The binder covers a patch of the Transposase IS200-like domain-containing protein from Eubacteriales where beta strands meet helices and loops. The surface mixes aromatic and aliphatic side chains with polar and charged ones.

Target sequence: MSGAELPRRKRMRLPNYDYGTAGYYLVTVCTQDNRCVLGTVVGAGLARPELSPVGQMVREEAARLPERFPHVAVDKYVIMPNHVHAILRLSASSAPTASLPEILGAFKSLTTRRWNQVRGVMGERLWQRSYYDHVIGNQEDYLRIWQYIEENPAKWREDRYYQPW

Starting minibinder sequence: SEEANRILSEILFKVDFKIEPSPEEQERGKEMVREIARGTGDEEIVRAIEEALAAPPEDRQRLLDALMKLKDKLAEIEEEER

In silico complex, binder last:
Amino acid sequence: MSGAELPRRKRMRLPNYDYGTAGYYLVTVCTQDNRCVLGTVVGAGLARPELSPVGQMVREEAARLPERFPHVAVDKYVIMPNHVHAILRLSASSAPTASLPEILGAFKSLTTRRWNQVRGVMGERLWQRSYYDHVIGNQEDYLRIWQYIEENPAKWREDRYYQPW
Amino acid sequence: SEEANRILSEILFKVDFKIEPSPEEQERGKEMVREIARGTGDEEIVRAIEEALAAPPEDRQRLLDALMKLKDKLAEIEEEER
């Protein structure tokens, strides 16, 4: 493994648990109407995201999730022009802790408020209402998802979220 | 509902990551998606889902798009019921 420790614990049961359960989760949030407001992807074969100012703010807030939710770690993430993928690790806690929907709701709400404030507008949505999540059940699944996120910029034009602008 | 959203998320994951379900799992998944779509009461969502399910399996983009619209509709309904 290229320097990151793979998770040693995974959920022993399948994904019928509530979202506050400890474990590893792939999450995806998408911008409203799939608009490429978070940035662009530059380069051909070694493409990388080039983030807009709001994309940079979104990156900041994604990286700060553990500060806001101490039971959350962000193992891997990418900010694409119109969506964010992340592997979130939720640890067990002795205190009441935010569930996955609450974590993502807070993230969406904060980034939307900062986005609207910078633009001098009110009430516009940055993100679609829904989100996509998957409980990561084993090491093979984790490595596949990790690689998918790593390769996302290089495969942007083939991506299901791709929009040319 | 939470269960409907979880079902759709897992189907989306398998399509996105090109994980082929067994024929039995595939038919069960299609019926669950149809039931969820009909439950919205939105004829355009039902039509989009039916068209996506009838499309060739290699047309993954159509299915993914239809499933995301369905998830958005469910989220909209939940907001209205508050």

Structures and the effect of every swap come from computer predictions of the complex, not from measurements. Each variant is built on and compared with the parent sequence, the best design up to that point.

## Variant 1

What do L12->M in binder helix 1 and L64->G in helix 4 do, when neither leucine has known contacts because the starting design cannot be placed reliably?

Prediction: The modelled interaction gets much stronger, and both swaps enter the parent sequence. Binder M12 rests on target Y132, while G64 grazes target R160. Removing bulk at 64 may let helix 4 approach the target, but neither swap is tested alone here.

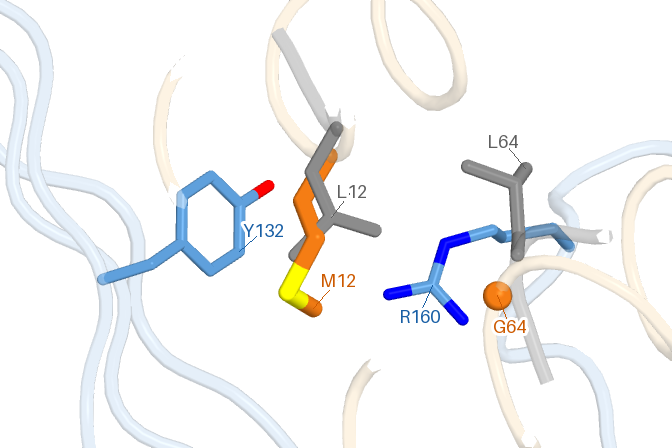
L12->M and L64->G, with old side chains in gray, new ones in orange, and target Y132 and R160 in blue. Here and below, any dashes link polar atoms that lie close in one sampled model; the discussion ignores those that don't recur across predictions.

## Variant 2

Binder I19, in a loop, brushes target R144, while R60 lies against target R160 and hydrogen bonds to the backbone of target E158. What follows from I19->Q with R60->Q?

Prediction: Predicted affinity falls steeply, and the parent sequence stays. The variant has no dependable placement, so its contacts cannot show which glutamine is responsible.

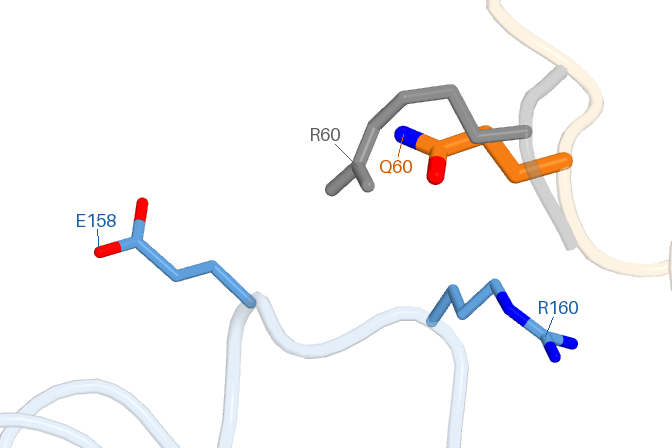
R60->Q laid onto the parent's pose, beside target E158 and R160.

## Variant 3

Binder S9, in helix 1, lightly contacts target Y132 and D133. How does S9->R fare?

Prediction: This is a far poorer predicted binder and is set aside. No clear binding pose emerges. A long, charged arginine probably cannot fit where serine sits against the target strand.

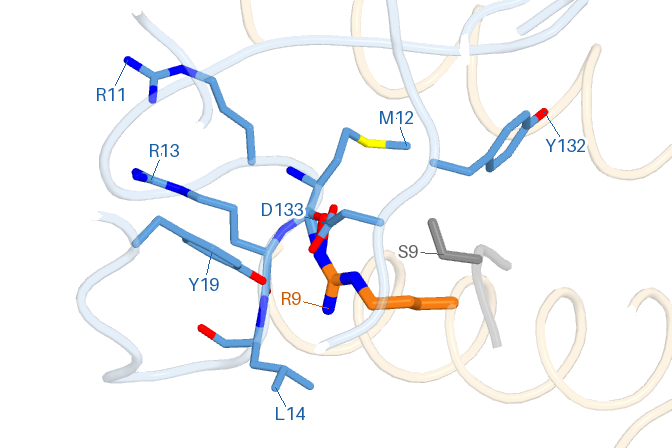
S9->R with nearby target residues, including R11, R13, Y132 and D133.

## Variant 4

What does R60->W do in binder helix 4, where the arginine contacts target R160 and the backbone of target E158?

Prediction: Predicted binding is essentially unchanged, and the swap is not kept. Tryptophan only skims target R160 and lacks the hydrogen bond, suggesting that the arginine's contacts contribute little.

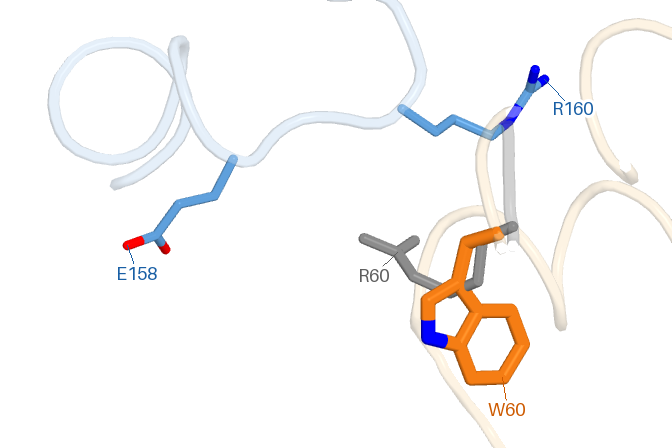
R60->W beside target E158 and R160.

## Variant 5

Binder E76, in helix 4, just reaches target R129. What is the effect of E76->V?

Prediction: Predicted affinity holds about level, so the parent sequence keeps E76. Valine sits more fully against target R129, but this position seems to accept either side chain.

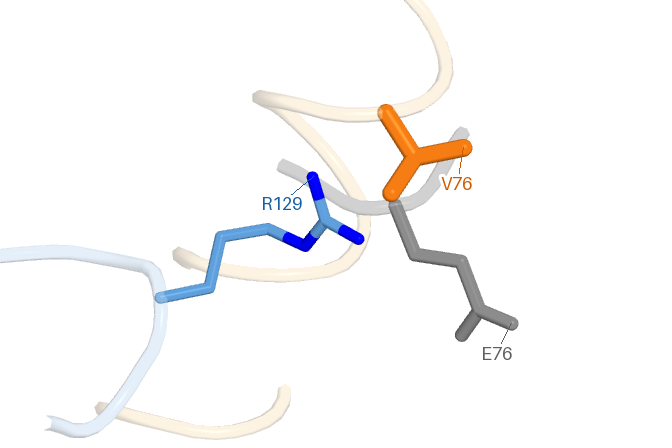
E76->V beside target R129.

## Variant 6

Binder S9 grazes target Y132 and D133, and Q61 in helix 4 grazes target R160 and Y162. What happens with S9->Y and Q61->Y?

Prediction: The pair is predicted to diminish binding greatly and is dropped. The binder can no longer be placed with confidence. An aromatic ring may be too bulky at either site.

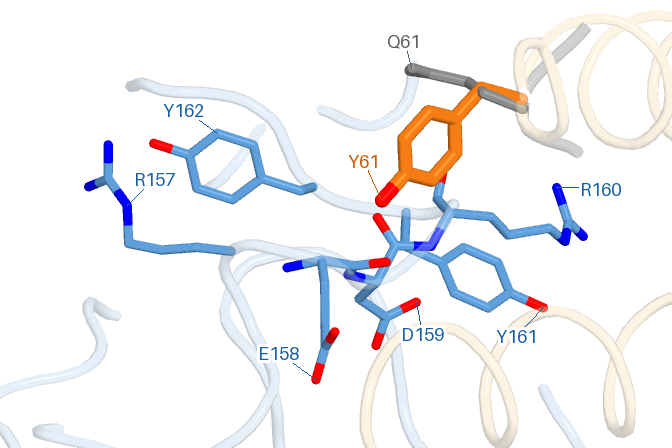
Q61->Y laid onto the parent's pose, with target residues R157 through Y162.

## Variant 7

In binder helix 1, V15 brushes target R160. D16 forms a salt bridge with that arginine, hydrogen bonds to target Y132 and Y161, and leans on the latter. What comes of V15->A with D16->P?

Prediction: The modelled interaction gets much weaker, and neither swap is kept. No reliable pose remains. Proline removes the carboxylate and tends to disrupt helices, making it the likelier cause, though alanine may contribute.

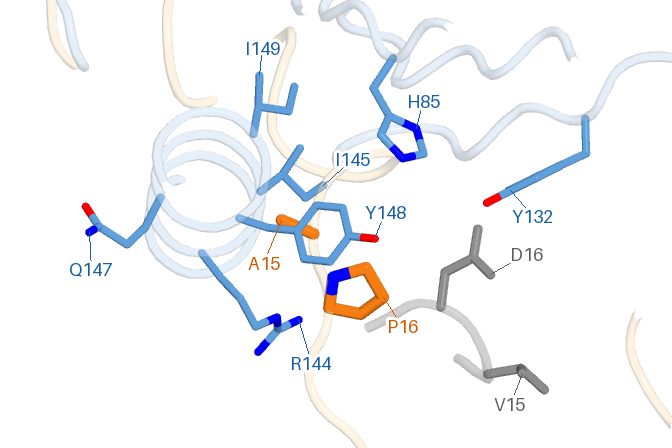
D16->P and V15->A laid onto the parent's pose, with target residues including H85, Y132 and Y148.

## Variant 8

Binder D72, in helix 4, hydrogen bonds to the backbone of target S130. What does D72->N change?

Prediction: Predicted affinity rises sharply, and N72 joins the parent sequence. It retains the backbone bond and adds a hydrogen bond to target Q128, while binder Q61 settles against target R160. A neutral amide, able to both donate and accept hydrogen bonds, probably suits this loop better than a carboxylate.

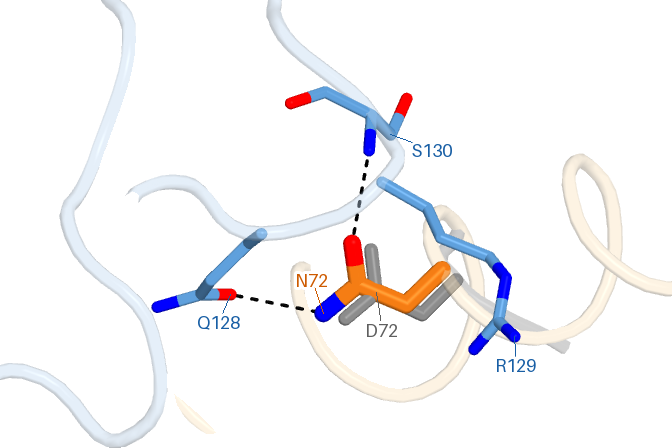
D72->N with target Q128, R129 and S130.

## Variant 9

Binder R60 now only skims target E158 and R160, and G64 grazes that same arginine. How do R60->E and G64->E fare together?

Prediction: Predicted binding is reduced, and the parent sequence stands. Binder E60 has no lasting contact, E64 forms a salt bridge with target R160, and A75 meets target S130. However, binder D16 loses its hydrogen bonds to target Y132 and Y161. The acid at 64 may compete with D16 for the arginine, although the swaps cannot be separated.

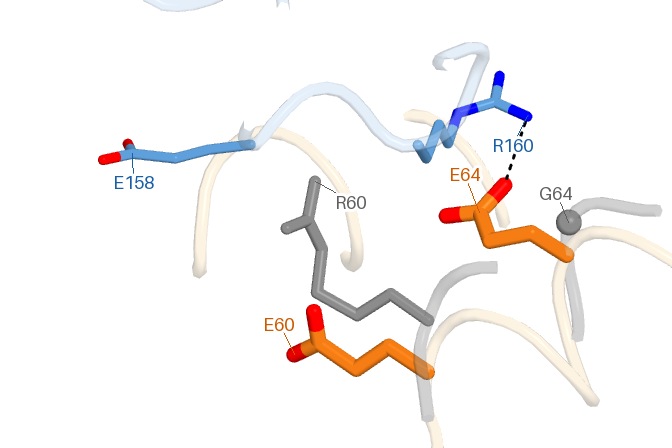
G64->E and R60->E with target E158 and R160.

## Variant 10

Binder D16 bonds with target Y132, Y161 and R160, while G64 lies at the edge of that arginine. What results from D16->W with G64->D?

Prediction: The result is a much poorer predicted binder and is discarded. In a shifted pose, binder W16 lies against the same residues without the polar bonds, and D64 takes over the salt bridge. Binder S9 and Q61 lose hydrogen bonds to the backbone of target D133 and Y162, respectively. Relocating the charge apparently cannot replace the network around D16.

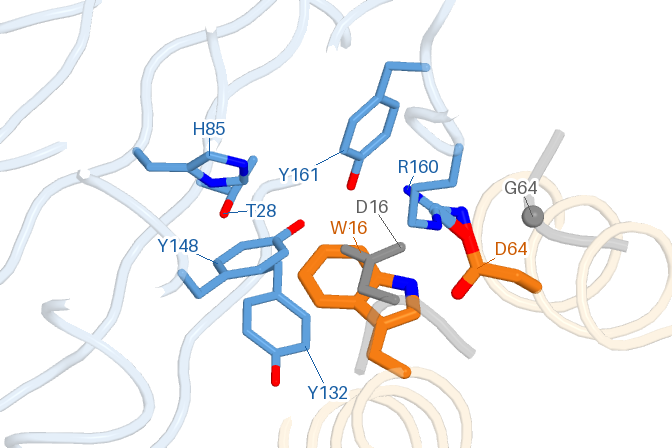
D16->W and G64->D among target residues including Y132, R160 and Y161.

## Variant 11

Binder E10, in helix 1, hydrogen bonds to target H134, and M68 in helix 4 rests on target Q128 and S130. What do E10->L and M68->Q do?

Prediction: Predicted binding is greatly reduced, so both are left behind. The binder adopts a different pose, with L10 brushing target Y142 and L143, and Q68 hydrogen bonding to target R89. Either original residue may help hold the parent's orientation.

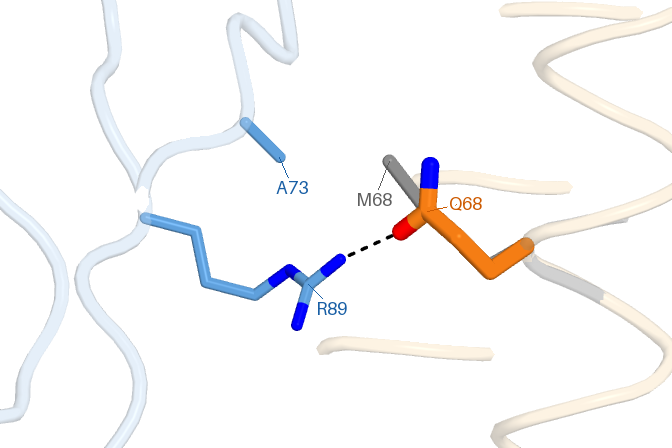
M68->Q with the old binder laid onto the new pose, near target A73 and R89.

## Variant 12

Binder Q61 lies against target R160 and hydrogen bonds to the backbone of target R160 and Y162. What is the effect of Q61->W?

Prediction: The modelled interaction gets weaker, and Q61 stays. Tryptophan still contacts the arginine but makes neither bond. A new hydrogen bond from the binder's G64 backbone to target R160 apparently does not make up for the missing amide.

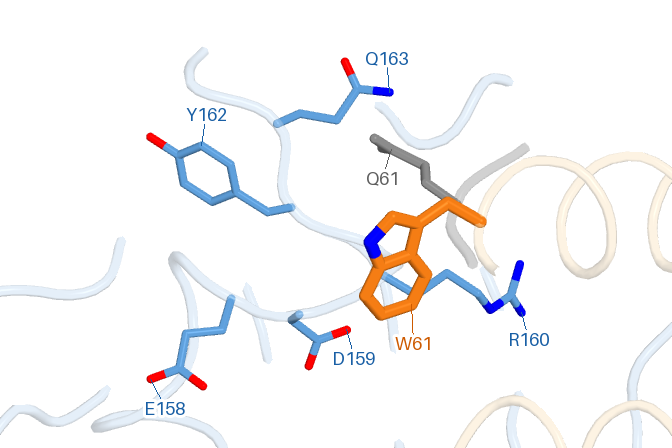
Q61->W near target residues including R160 and Y162.

## Variant 13

Binder D65, in helix 4, forms a salt bridge with target R160. How does D65->A fare?

Prediction: Predicted affinity falls, and the parent sequence keeps D65. Alanine makes only glancing contact with the arginine, so the lost charge pairing is the likely cost.

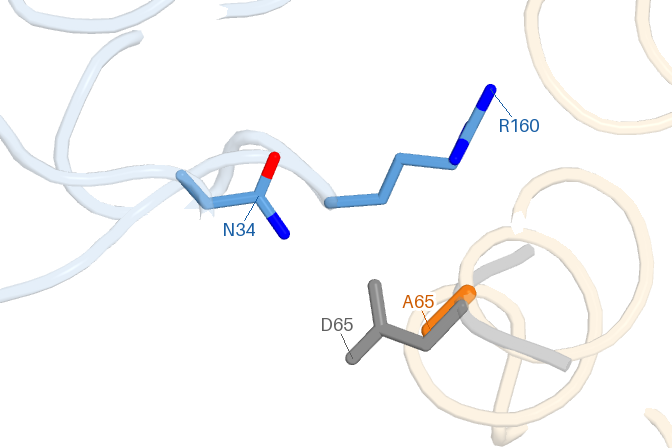
D65->A with target N34 and R160.

## Variant 14

What happens with M68->I, which replaces the binder methionine resting on target Q128 and S130?

Prediction: The swap is predicted to diminish binding substantially and is not adopted. Isoleucine only brushes target Q128, Y132, R160 and Y161, and binder Q61 loses its bond to the backbone of target Y162. A shorter, branched side chain probably cannot follow this surface as flexible methionine does.

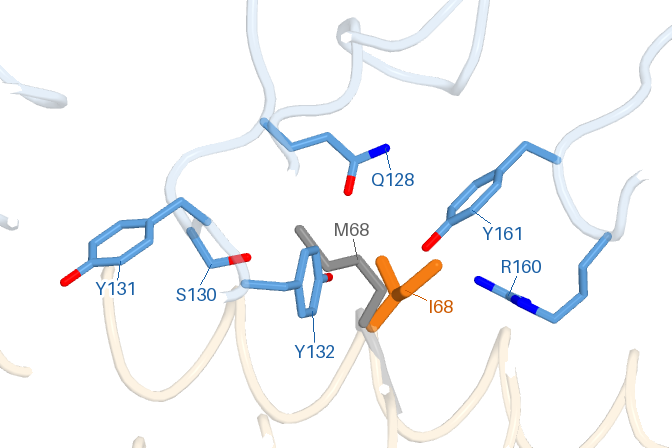
M68->I among target residues including Q128, S130 and Y132.

## Variant 15

Binder M12 sits against target Y132. What does M12->L, a return to the starting residue, do?

Prediction: This is a better predicted binder and becomes the parent sequence. Leucine also rests on target Y132, and binder D65 gains a hydrogen bond to target N34, although M68 eases away from target Q128 and S130. The less flexible leucine may fit the ring better. This also points to L64->G as the source of the gain in variant 1.

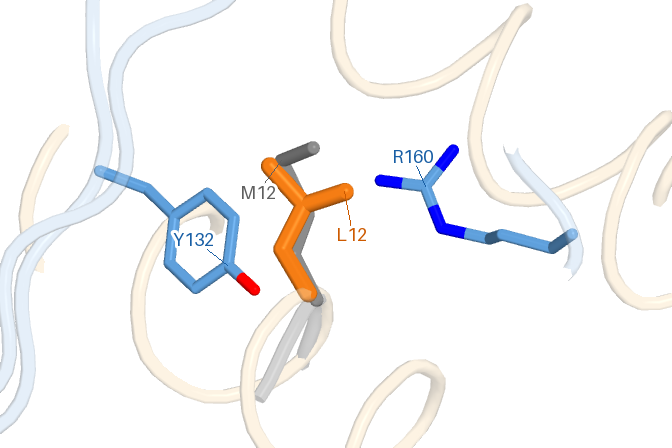
M12->L with target Y132 and R160.

## Variant 16

Binder M68 now has only light contact with target Q128, S130, Y131, Y132 and R160. What follows from M68->S?

Prediction: Predicted affinity falls a long way, and methionine is retained. Serine hydrogen bonds to target Y132, but the pose shifts. Despite new contacts elsewhere, binder D16 loses its bond to that tyrosine and S9 no longer rests on it. Methionine may fill space that keeps the helices seated, even when its individual contacts are light.

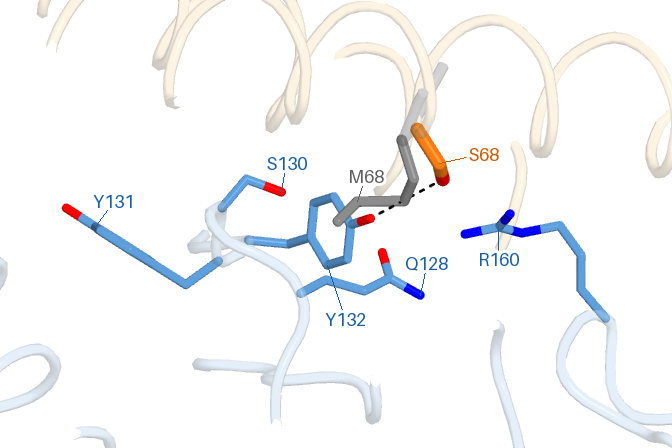
M68->S with target Q128, S130, Y131, Y132 and R160.

## Variant 17

Binder K71, in helix 4, lies along target S130 and Y132 and hydrogen bonds to the backbone of target Y131. How does K71->F fare?

Prediction: The modelled interaction gets far weaker, so K71 remains. Phenylalanine keeps the packing partners, and its backbone bonds to target S130, but the bond to target Y131 disappears. Binder D65 also loses its links to target N34 and R160. The site seems to need lysine's slender chain and hydrogen-bonding tip.

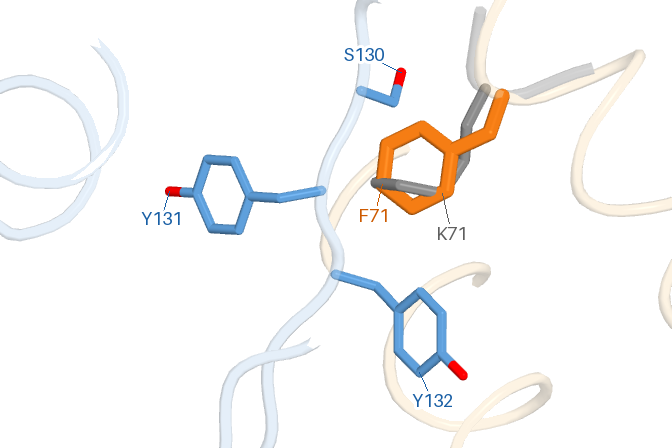
K71->F with target S130, Y131 and Y132.

## Variant 18

Binder F17, in helix 1, nestles against target L26, I145 and Y148. What does F17->M change?

Prediction: Predicted binding is improved, and the swap is kept. Methionine contacts target R144, I145 and Y148, and binder M68 settles onto target Y132. Binder D16, however, loses its bond to target Y161 and some packing. A flexible hydrophobic chain may fit the target helix better, though these mixed changes do not fully explain the gain.

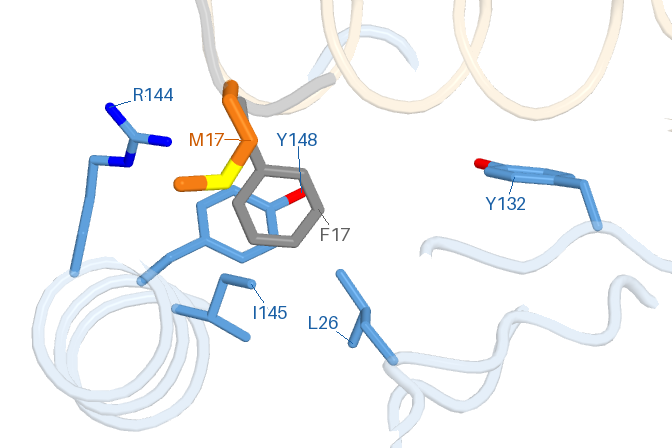
F17->M with target L26, Y132, R144, I145 and Y148.

## The resulting design

Variant 18 is the best design overall and a far better predicted binder than the start. It carries F17->M, L64->G and D72->N, with position 12 back at leucine.

Final sequence: SEEANRILSEILFKVDMKIEPSPEEQERGKEMVREIARGTGDEEIVRAIEEALAAPPEDRQRLGDALMKLKNKLAEIEEEER

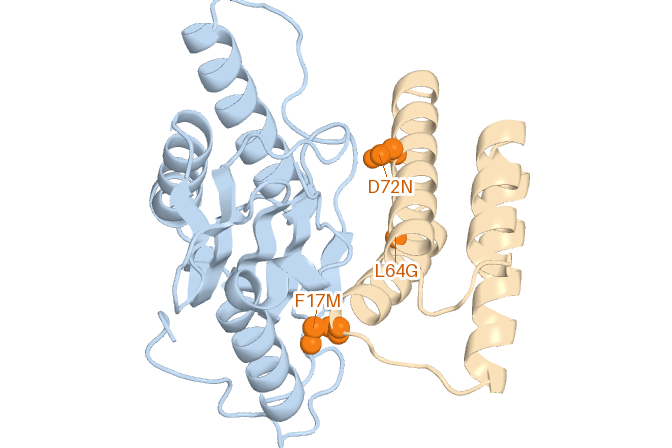
The final complex, with the target in pale blue, the binder in pale orange, and side chains that differ from the start as orange spheres.

## What does this target want from a binder?

The predictions favor an interface carried by binder helices 1 and 4. In helix 1, they favor a small S9 and hydrophobic L12 against target Y132, an acidic D16 linking target Y132 and R160, and a flexible, hydrophobic M17 against target I145 and Y148. Binder F13 covers target L26, H134 and I145, and E10 bonds to target H134, but neither is tested alone.

In helix 4, they favor amides at 61 and 72 for hydrogen bonds to the target's loops, an acid at 65 near target N34 and R160, methionine at 68, and lysine at 71 to reach the backbone of target Y131. Glycine appears preferable at 64. Binder positions 60 and 76 each tolerate the lone swap tried there.

The predictions disfavor bulk at binder position 9, aromatic rings at 61 or 71, and shorter side chains at 68. On the less certain evidence of paired swaps, they also argue against replacing D16 or putting an acid at 64. A new salt bridge or hydrogen bond is not expected to help if it unsettles the contacts around target Y132 and R160.